The target was a bacterial four-helix bundle protein, or possibly one domain of it: MTGYVELKVWGKAMDFAAAIYSLAPSMPKSELYGMTSQMQRAAASVPANIAEGYQRGTRKDYARFISIARGSLAETETFLRLATRVGHLTPEATTAPLAMADELSRMLTRLKEKLDGHPLGQPGAAS

The starting design was a 63-residue minibinder: SVAKSVDTLLKVFKKSGLRTEAAKYYHDKAEKALNKYKKNGDPDDLAEAERWFIKLLKQAAAE

A model of the two together, with the target as the first chain:
């Protein structure tokens, strides 16, 4: 990851994933292979898809992986809110991760709009 | 910093997130490269740690 915007977005996504993984000890053991596993998978998918999209050779592919990352972020947020509703986590424990998710969602939306609406220069335009 | 973020997530993965032998392998490789970087400051070792860490992320996302 070498682009300024992509590095900033990817770094925020990594910080978010770390926050979700850090919540795992607060979840009941009965969820270890259930909700906790699914939250961790969805959280890891956010920075993984940003990295994958960055390596792709077209803006359209890159934008597609950013859309996947946005979906995984929404899925992770849903698990956080569900965990609170069923009593696995307190609202206080989810406040910071939800704020991180909101900020990251805005960053990914801005990146997606840039990829969809602005040419970055055509790869291979000289070919 | 990327190094700090990678270090933090490797630690939390070790505690609760290594669910497959592939994930354990990538984590081990990333951790060893990061530890070399911490000792010698060589940016090549940080780059290696980042490459293994991205493999770990992709593995975890597929699980």
């Amino acid at each position: 990851m070498t682009g300024y915007v992509e590095l900033k977005v990817w770094g925020k996504a990594m910080d978010f994933a770390a926050a979700i993984y850090s919540l795992a000890p607060s979840m009941p053991k009965s969820e270890l292979y259930g909700m906790t596993s699914q939250m961790q998978r969805a959280a890891a998918s956010v920075p993984a898809n940003i990295a994958e999209g960055y390596q792709r050779g077209t803006r359209k592919d890159y934008a597609r992986f950013i859309s996947i990352a946005r979906g995984s972020l929404a899925e992770t947020e849903t698990f956080l809110r569900l965990a609170t509703r069923v009593g696995h986590l307190t609202p206080e424990a989810t406040t910071a991760p939800l704020a991180m998710a909101d900020e990251l969602s805005r960053m990914l939306t801005r990146l997606k709009e840039k990829l969809d609406g602005h040419p970055l220069g055509q790869p291979g335009a000289a070919s | 910093s990327v190094a700090k973020s990678v270090d933090t997530l490797l630690k939390v993965f070790k505690k609760s997130g290594l669910r497959t032998e592939a994930a354990k392998y990538y984590h081990d490789k990333a951790e060893k490269a990061l530890n070399k970087y911490k000792k010698n400051g060589d940016p090549d070792d940080l780059a290696e740690a980042e490459r293994w860490f991205i493999k770990l992320l992709k593995q975890a996302a597929a699980e």

The site was a largely helical surface, where the target's Trp10, Met14 and Tyr21 stood among small alanines. Binder helix 1 ran from target Leu7 to Tyr21, while helix 3 covered Trp10 and the patch around Pro47, Ala48 and Ala51. Among the polar contacts, binder Arg19 reached target Leu32 and Gln40, and binder Lys58 formed a salt bridge with target Glu52.

All structures and binding outcomes here came from computation, not experiment. Every mutation was made in the binder, on the best design so far.

## Trial 1: Ser16Asn

Ser16Asn scored far below the starting design. In helix 1, Ser16 had made a backbone hydrogen bond to target Gln40. The variant could not be placed reliably on the target, so its contacts offered no explanation.

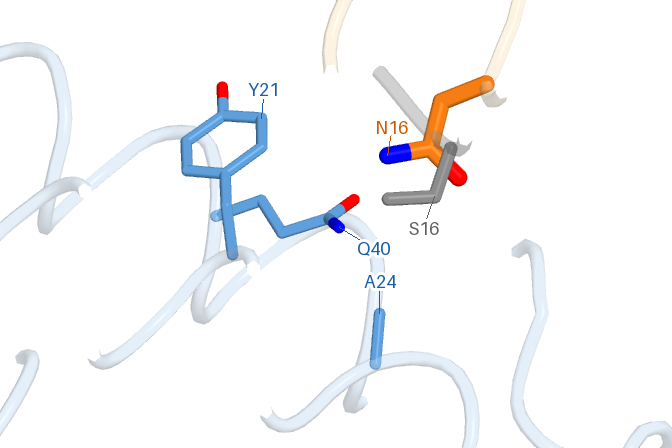
Ser16Asn, with the old side chain gray, the new one orange, and target Tyr21, Ala24 and Gln40 blue. Each close-up shows one of several predicted models, with close polar atoms joined by dashes; only those that persist from model to model count as bonds in the text.

## Trial 2: Phe13Leu/Ala60Leu

With Phe13Leu/Ala60Leu, the modelled interface improved greatly, and both mutations were carried forward. Leu13 in helix 1 lay against target Tyr21, as phenylalanine had. In helix 3, Ala60 had only grazed the target, whereas Leu60 packed against its Ala44. The longer nonpolar side chain may have filled a gap, though neither mutation was tested alone. Binder Ser16 lost its bond to target Gln40, and binder Glu50 its contact with target Trp10.

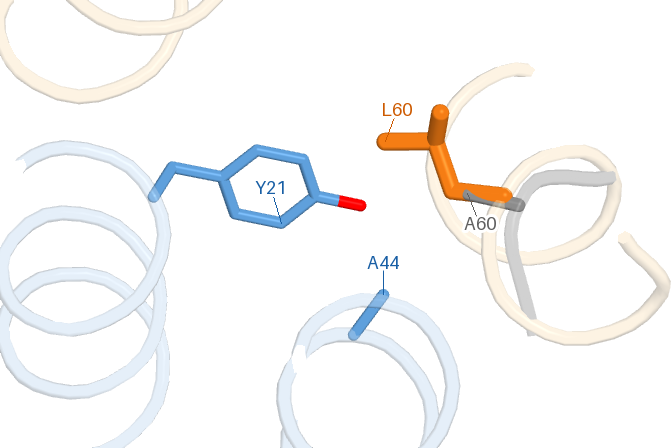
Ala60Leu beside target Tyr21 and Ala44.

## Trial 3: Val6Ile/Leu60Gly

Val6Ile/Leu60Gly came out far behind the best design so far in the prediction. Val6 had rested on target Met14 and Leu60 on target Ala44, but the variant had no dependable binding position. Glycine removes the side chain and tends to destabilize helices, although the bulkier isoleucine could also have contributed.

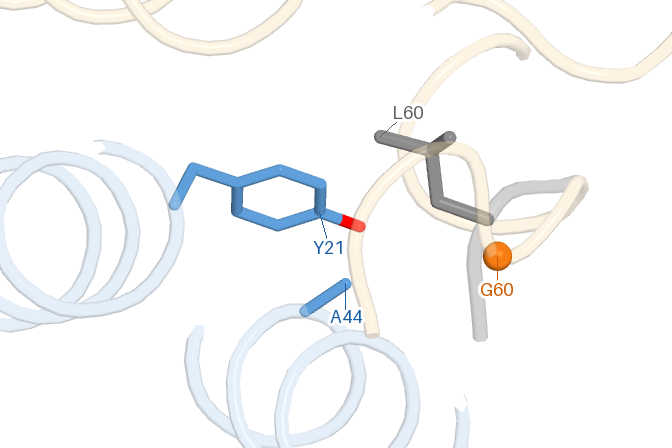
Leu60Gly laid onto the earlier design's pose, near target Tyr21 and Ala44.

## Trial 4: Leu60Lys

Leu60Lys was predicted to impair binding severely. Leucine had covered target Ala44, and with lysine no convincing complex emerged. An alanine methyl group offers nothing to compensate a partly buried charge, which may explain the result.

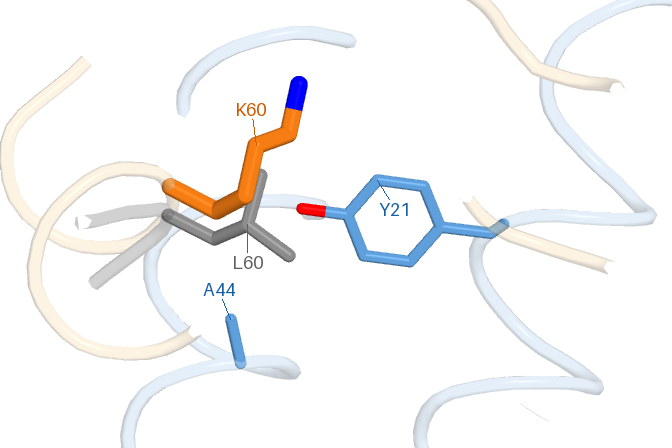
Leu60Lys with target Tyr21 and Ala44.

## Trial 5: Ile54Phe

The modelled interface deteriorated sharply with Ile54Phe. From helix 3, isoleucine had touched target Trp10 and Ala51; phenylalanine kept Ala51 but exchanged Trp10 for Glu52. Binder Val6 and Leu9 also lost target Met14 and Ala17, respectively, suggesting that the larger ring disturbed the seating of helix 1 as well.

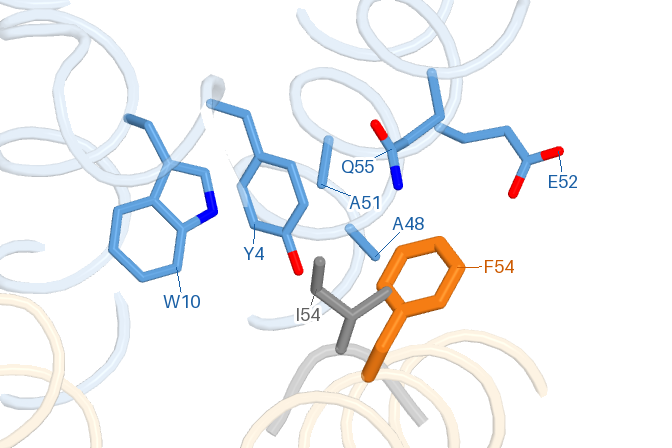
Ile54Phe among target Tyr4, Trp10, Ala48, Ala51, Glu52 and Gln55.

## Trial 6: Leu57Tyr

Leu57Tyr scored far below the best design so far. Leu57, in helix 3, had nestled among target Trp10, Pro47 and Ala48. The variant's placement was uncertain, but a long aromatic side chain plausibly fitted this compact nonpolar patch poorly.

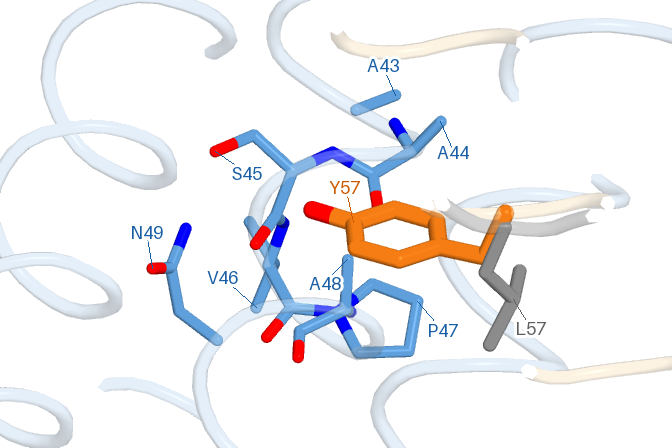
Leu57Tyr overlaid on the earlier pose, with target residues Ala43 through Asn49.

## Trial 7: Leu13Lys/Arg19Phe

Leu13Lys/Arg19Phe fell far behind in the prediction. Leu13 had leaned on target Tyr21, while the loop residue Arg19 had touched target Ser37 and hydrogen-bonded to Gln40 and the Leu32 backbone. The variant gave no trustworthy arrangement. One mutation put charge at a nonpolar contact and the other removed hydrogen-bond donors, so either could have mattered.

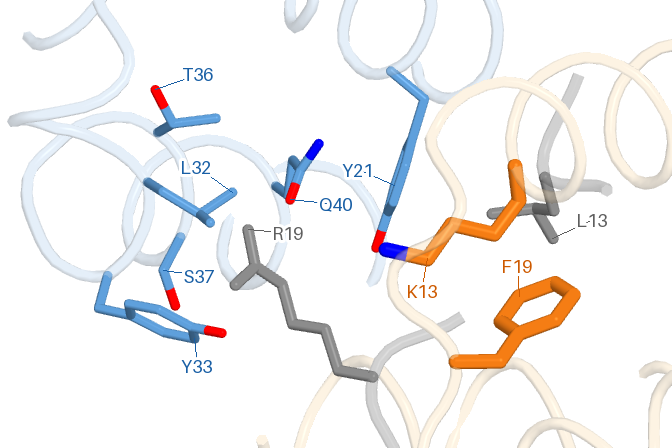
Leu13Lys/Arg19Phe laid onto the earlier pose, near target Tyr21, Leu32, Ser37 and Gln40.

## Trial 8: Leu60Ser

Leu60Ser was predicted to impair binding greatly. Leucine's contact with target Ala44 gave way to a complex that could not be modelled with confidence. Since small, polar serine and long, charged lysine both fared badly, nonpolar bulk probably helped at this position.

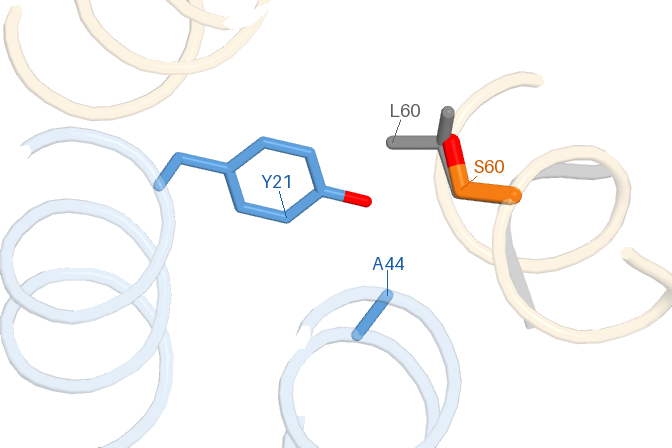
Leu60Ser superimposed on the earlier pose, beside target Tyr21 and Ala44.

## Trial 9: Ser16Asn

Ser16Asn, now made alongside Leu13 and Leu60, came out ahead in the prediction and was kept. Ser16 had only brushed target Tyr21 in this background, whereas Asn16 packed against target Ala24 and made a backbone hydrogen bond to Gln40. The same mutation had scored far below its parent in trial 1. Perhaps the two leucines had changed how helix 1 sat; in any case, a mutation's value depended on the sequence around it.

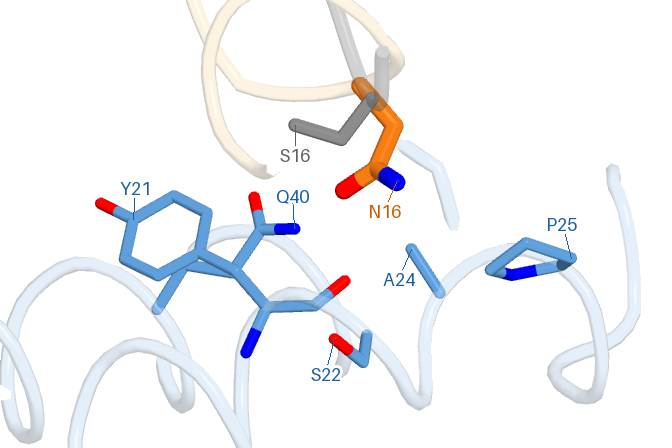
Ser16Asn with target Tyr21, Ser22, Ala24, Pro25 and Gln40.

## Trial 10: Val12Phe/Leu60Val

Val12Phe/Leu60Val scored far below the best design so far. Val12 in helix 1 had contacted target Tyr21, and Leu60 target Ala44; the variant found no well-defined position. Phenylalanine may have crowded the interface, while valine is shorter than leucine and less suited to helices. The two effects could not be separated.

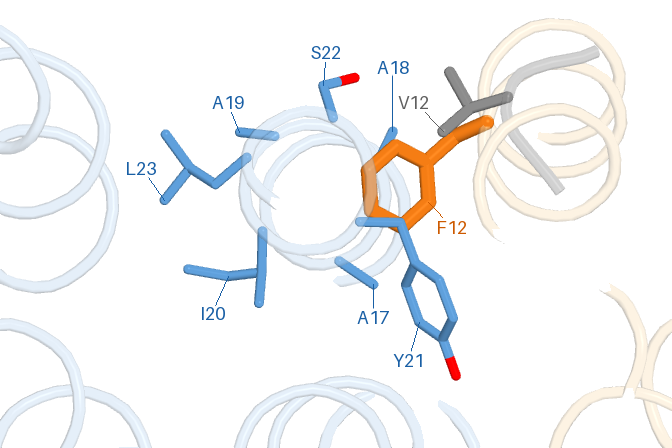
Val12Phe laid onto the earlier pose, with target residues Ala17 through Leu23.

## Trial 11: Phe53Met

Phe53Met improved the modelled interface and was carried forward. Methionine, in helix 3, met the same target residues as phenylalanine, Trp10 and Met14. The gains appeared in helix 1, where binder Leu9 reached target Met14 and binder Val12 reached target Ala18 and Ser22. A flexible side chain in place of a rigid ring may have let the binder settle closer.

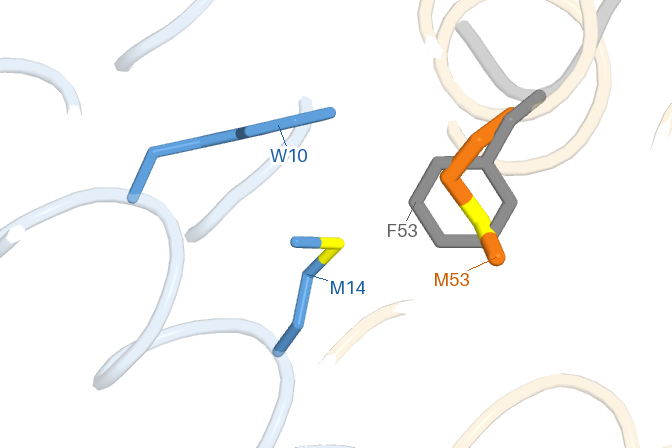
Phe53Met against target Trp10 and Met14.

## Trial 12: Ser5Ala

Ser5Ala left predicted binding about the same and was not kept. Alanine preserved this helix 1 position's packing against target Gly11 and Met14 but gave up hydrogen bonds to Asp15 and the Gly11 backbone. Elsewhere, binder Asn16 and Arg19 gained hydrogen bonds while some packing was lost. Serine's bonds thus seemed dispensable, or their loss was offset.

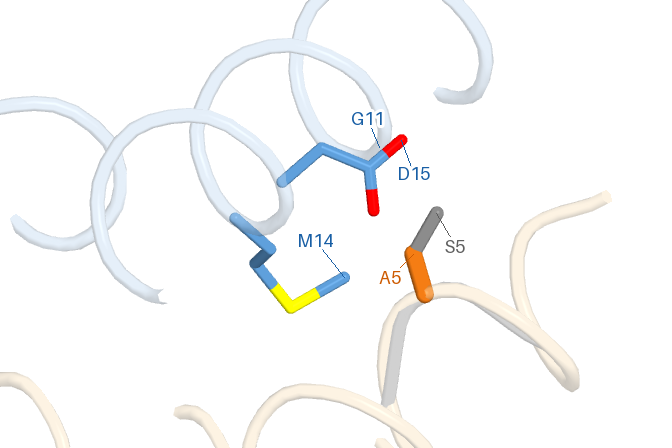
Ser5Ala beside target Gly11, Met14 and Asp15.

## Trial 13: Gly17Trp

Gly17Trp scored about level with the best design so far, which stayed in place. The loop glycine had scarcely reached target Tyr21. Tryptophan hydrogen-bonded to that residue's backbone and spread over target Tyr21, Ala24, Pro25, Leu32 and Gln40. However, binder Leu9 lost target Ala17, and binder Val12 lost target Ala18 and Ser22, so losses along helix 1 may have cancelled the gain.

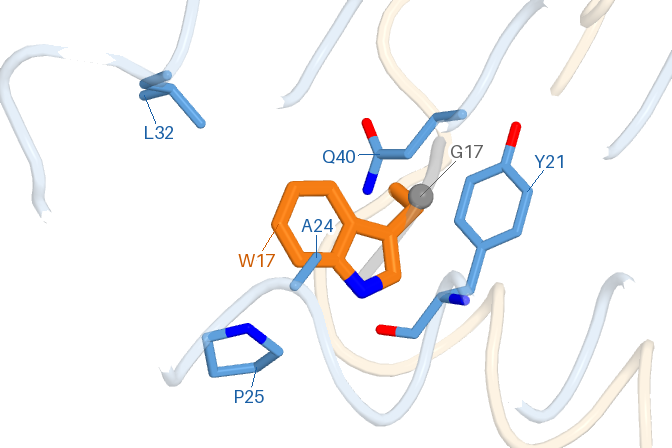
Gly17Trp among target Tyr21, Ala24, Pro25, Leu32 and Gln40.

## Trial 14: Leu57Trp

With Leu57Trp, the modelled interface deteriorated greatly. Tryptophan retained leucine's contacts with target Met14, Pro47 and Ala48 and added Ala17 and Ala44, but lost Trp10. Binder Ser5 also lost its bond to target Gly11, and binder Leu9 its contact with target Ala17. Together with the tyrosine result, this suggested that position 57 could not comfortably house a large ring.

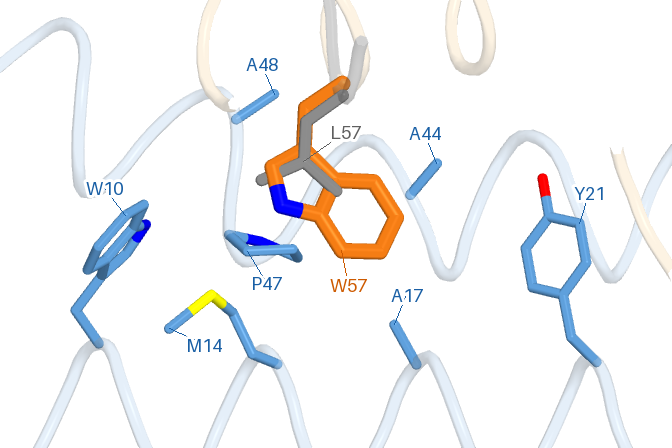
Leu57Trp with target Trp10, Met14, Ala17, Tyr21, Ala44, Pro47 and Ala48.

## Trial 15: Arg19Leu/Ala61Gln

Arg19Leu/Ala61Gln came out roughly even in the prediction, and neither mutation was retained. Leu19 made no lasting contact, giving up arginine's links to target Leu32, Ser37 and Gln40. In helix 3, Gln61 kept alanine's packing against target Ala44 and Ser45, added Ala48 and hydrogen-bonded to Ser45. A gain may have balanced a loss, or both changes may have mattered little.

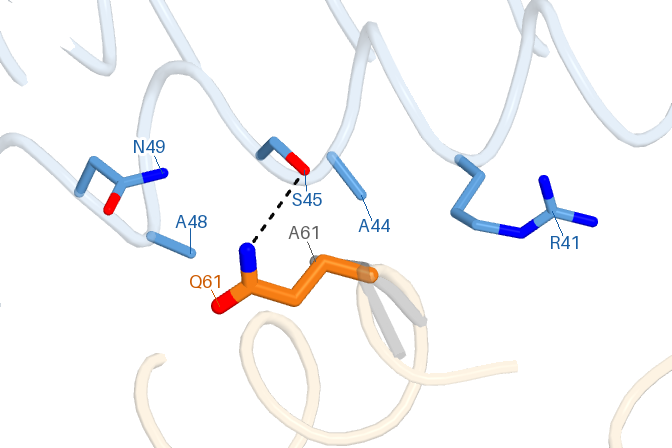
Ala61Gln near target Arg41, Ala44, Ser45, Ala48 and Asn49.

## Trial 16: Arg19Lys

Predicted binding was essentially unchanged by Arg19Lys, so arginine stayed. Lysine hydrogen-bonded to target Ser37 instead of Leu32 and Gln40. Binder Asn16 gained a bond to the target's Tyr21 backbone, while it and binder Val12 lost some packing. Arginine's particular hydrogen bonds therefore appeared replaceable.

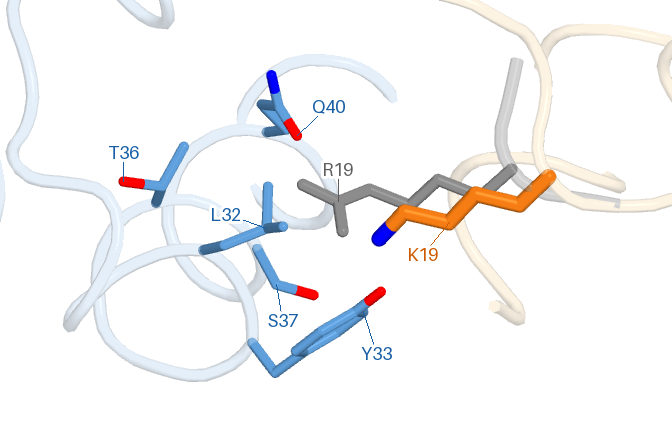
Arg19Lys with target Leu32, Tyr33, Thr36, Ser37 and Gln40.

## The final design

The best design overall carried Phe13Leu/Ser16Asn/Phe53Met/Ala60Leu and scored far above the start: SVAKSVDTLLKVLKKNGLRTEAAKYYHDKAEKALNKYKKNGDPDDLAEAERWMIKLLKQLAAE

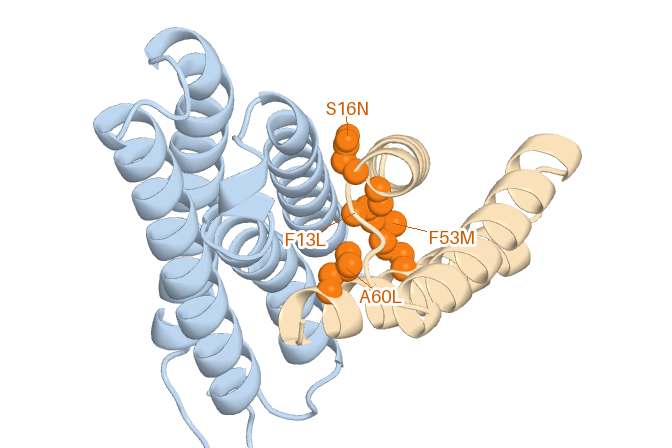
The final complex, with the target pale blue, the binder pale orange and side chains that differ from the start as orange spheres.

The predictions favored moderately sized nonpolar side chains over the target's Trp10, Met14, Tyr21 and neighboring alanines. Binder Val6, Leu9, Val12 and Leu13 supplied these from helix 1, and Met53, Ile54 and Leu57 from helix 3, with methionine preferred to phenylalanine at 53. Leucine was also favored at 60, although its contact with target Ala44 was not among those seen in the final model.

Around this core, binder Lys58 paired with target Glu52, though its importance went untested. Asparagine was favored at binder position 16 once Leu13 and Leu60 were present, and it finally rested against target Pro25. Binder positions 5, 17 and 19 tolerated some change without predicted gain.

The predictions argued against aromatic rings at binder positions 54 and 57, and against lysine or serine at 60. Glycine or valine at 60, isoleucine at 6, phenylalanine at 12 or 19, and lysine at 13 were suspect, but appeared only in pairs. Overall, the models favored side chains that let both helices sit snugly together on the target over larger ones that gained contacts at their neighbors' expense.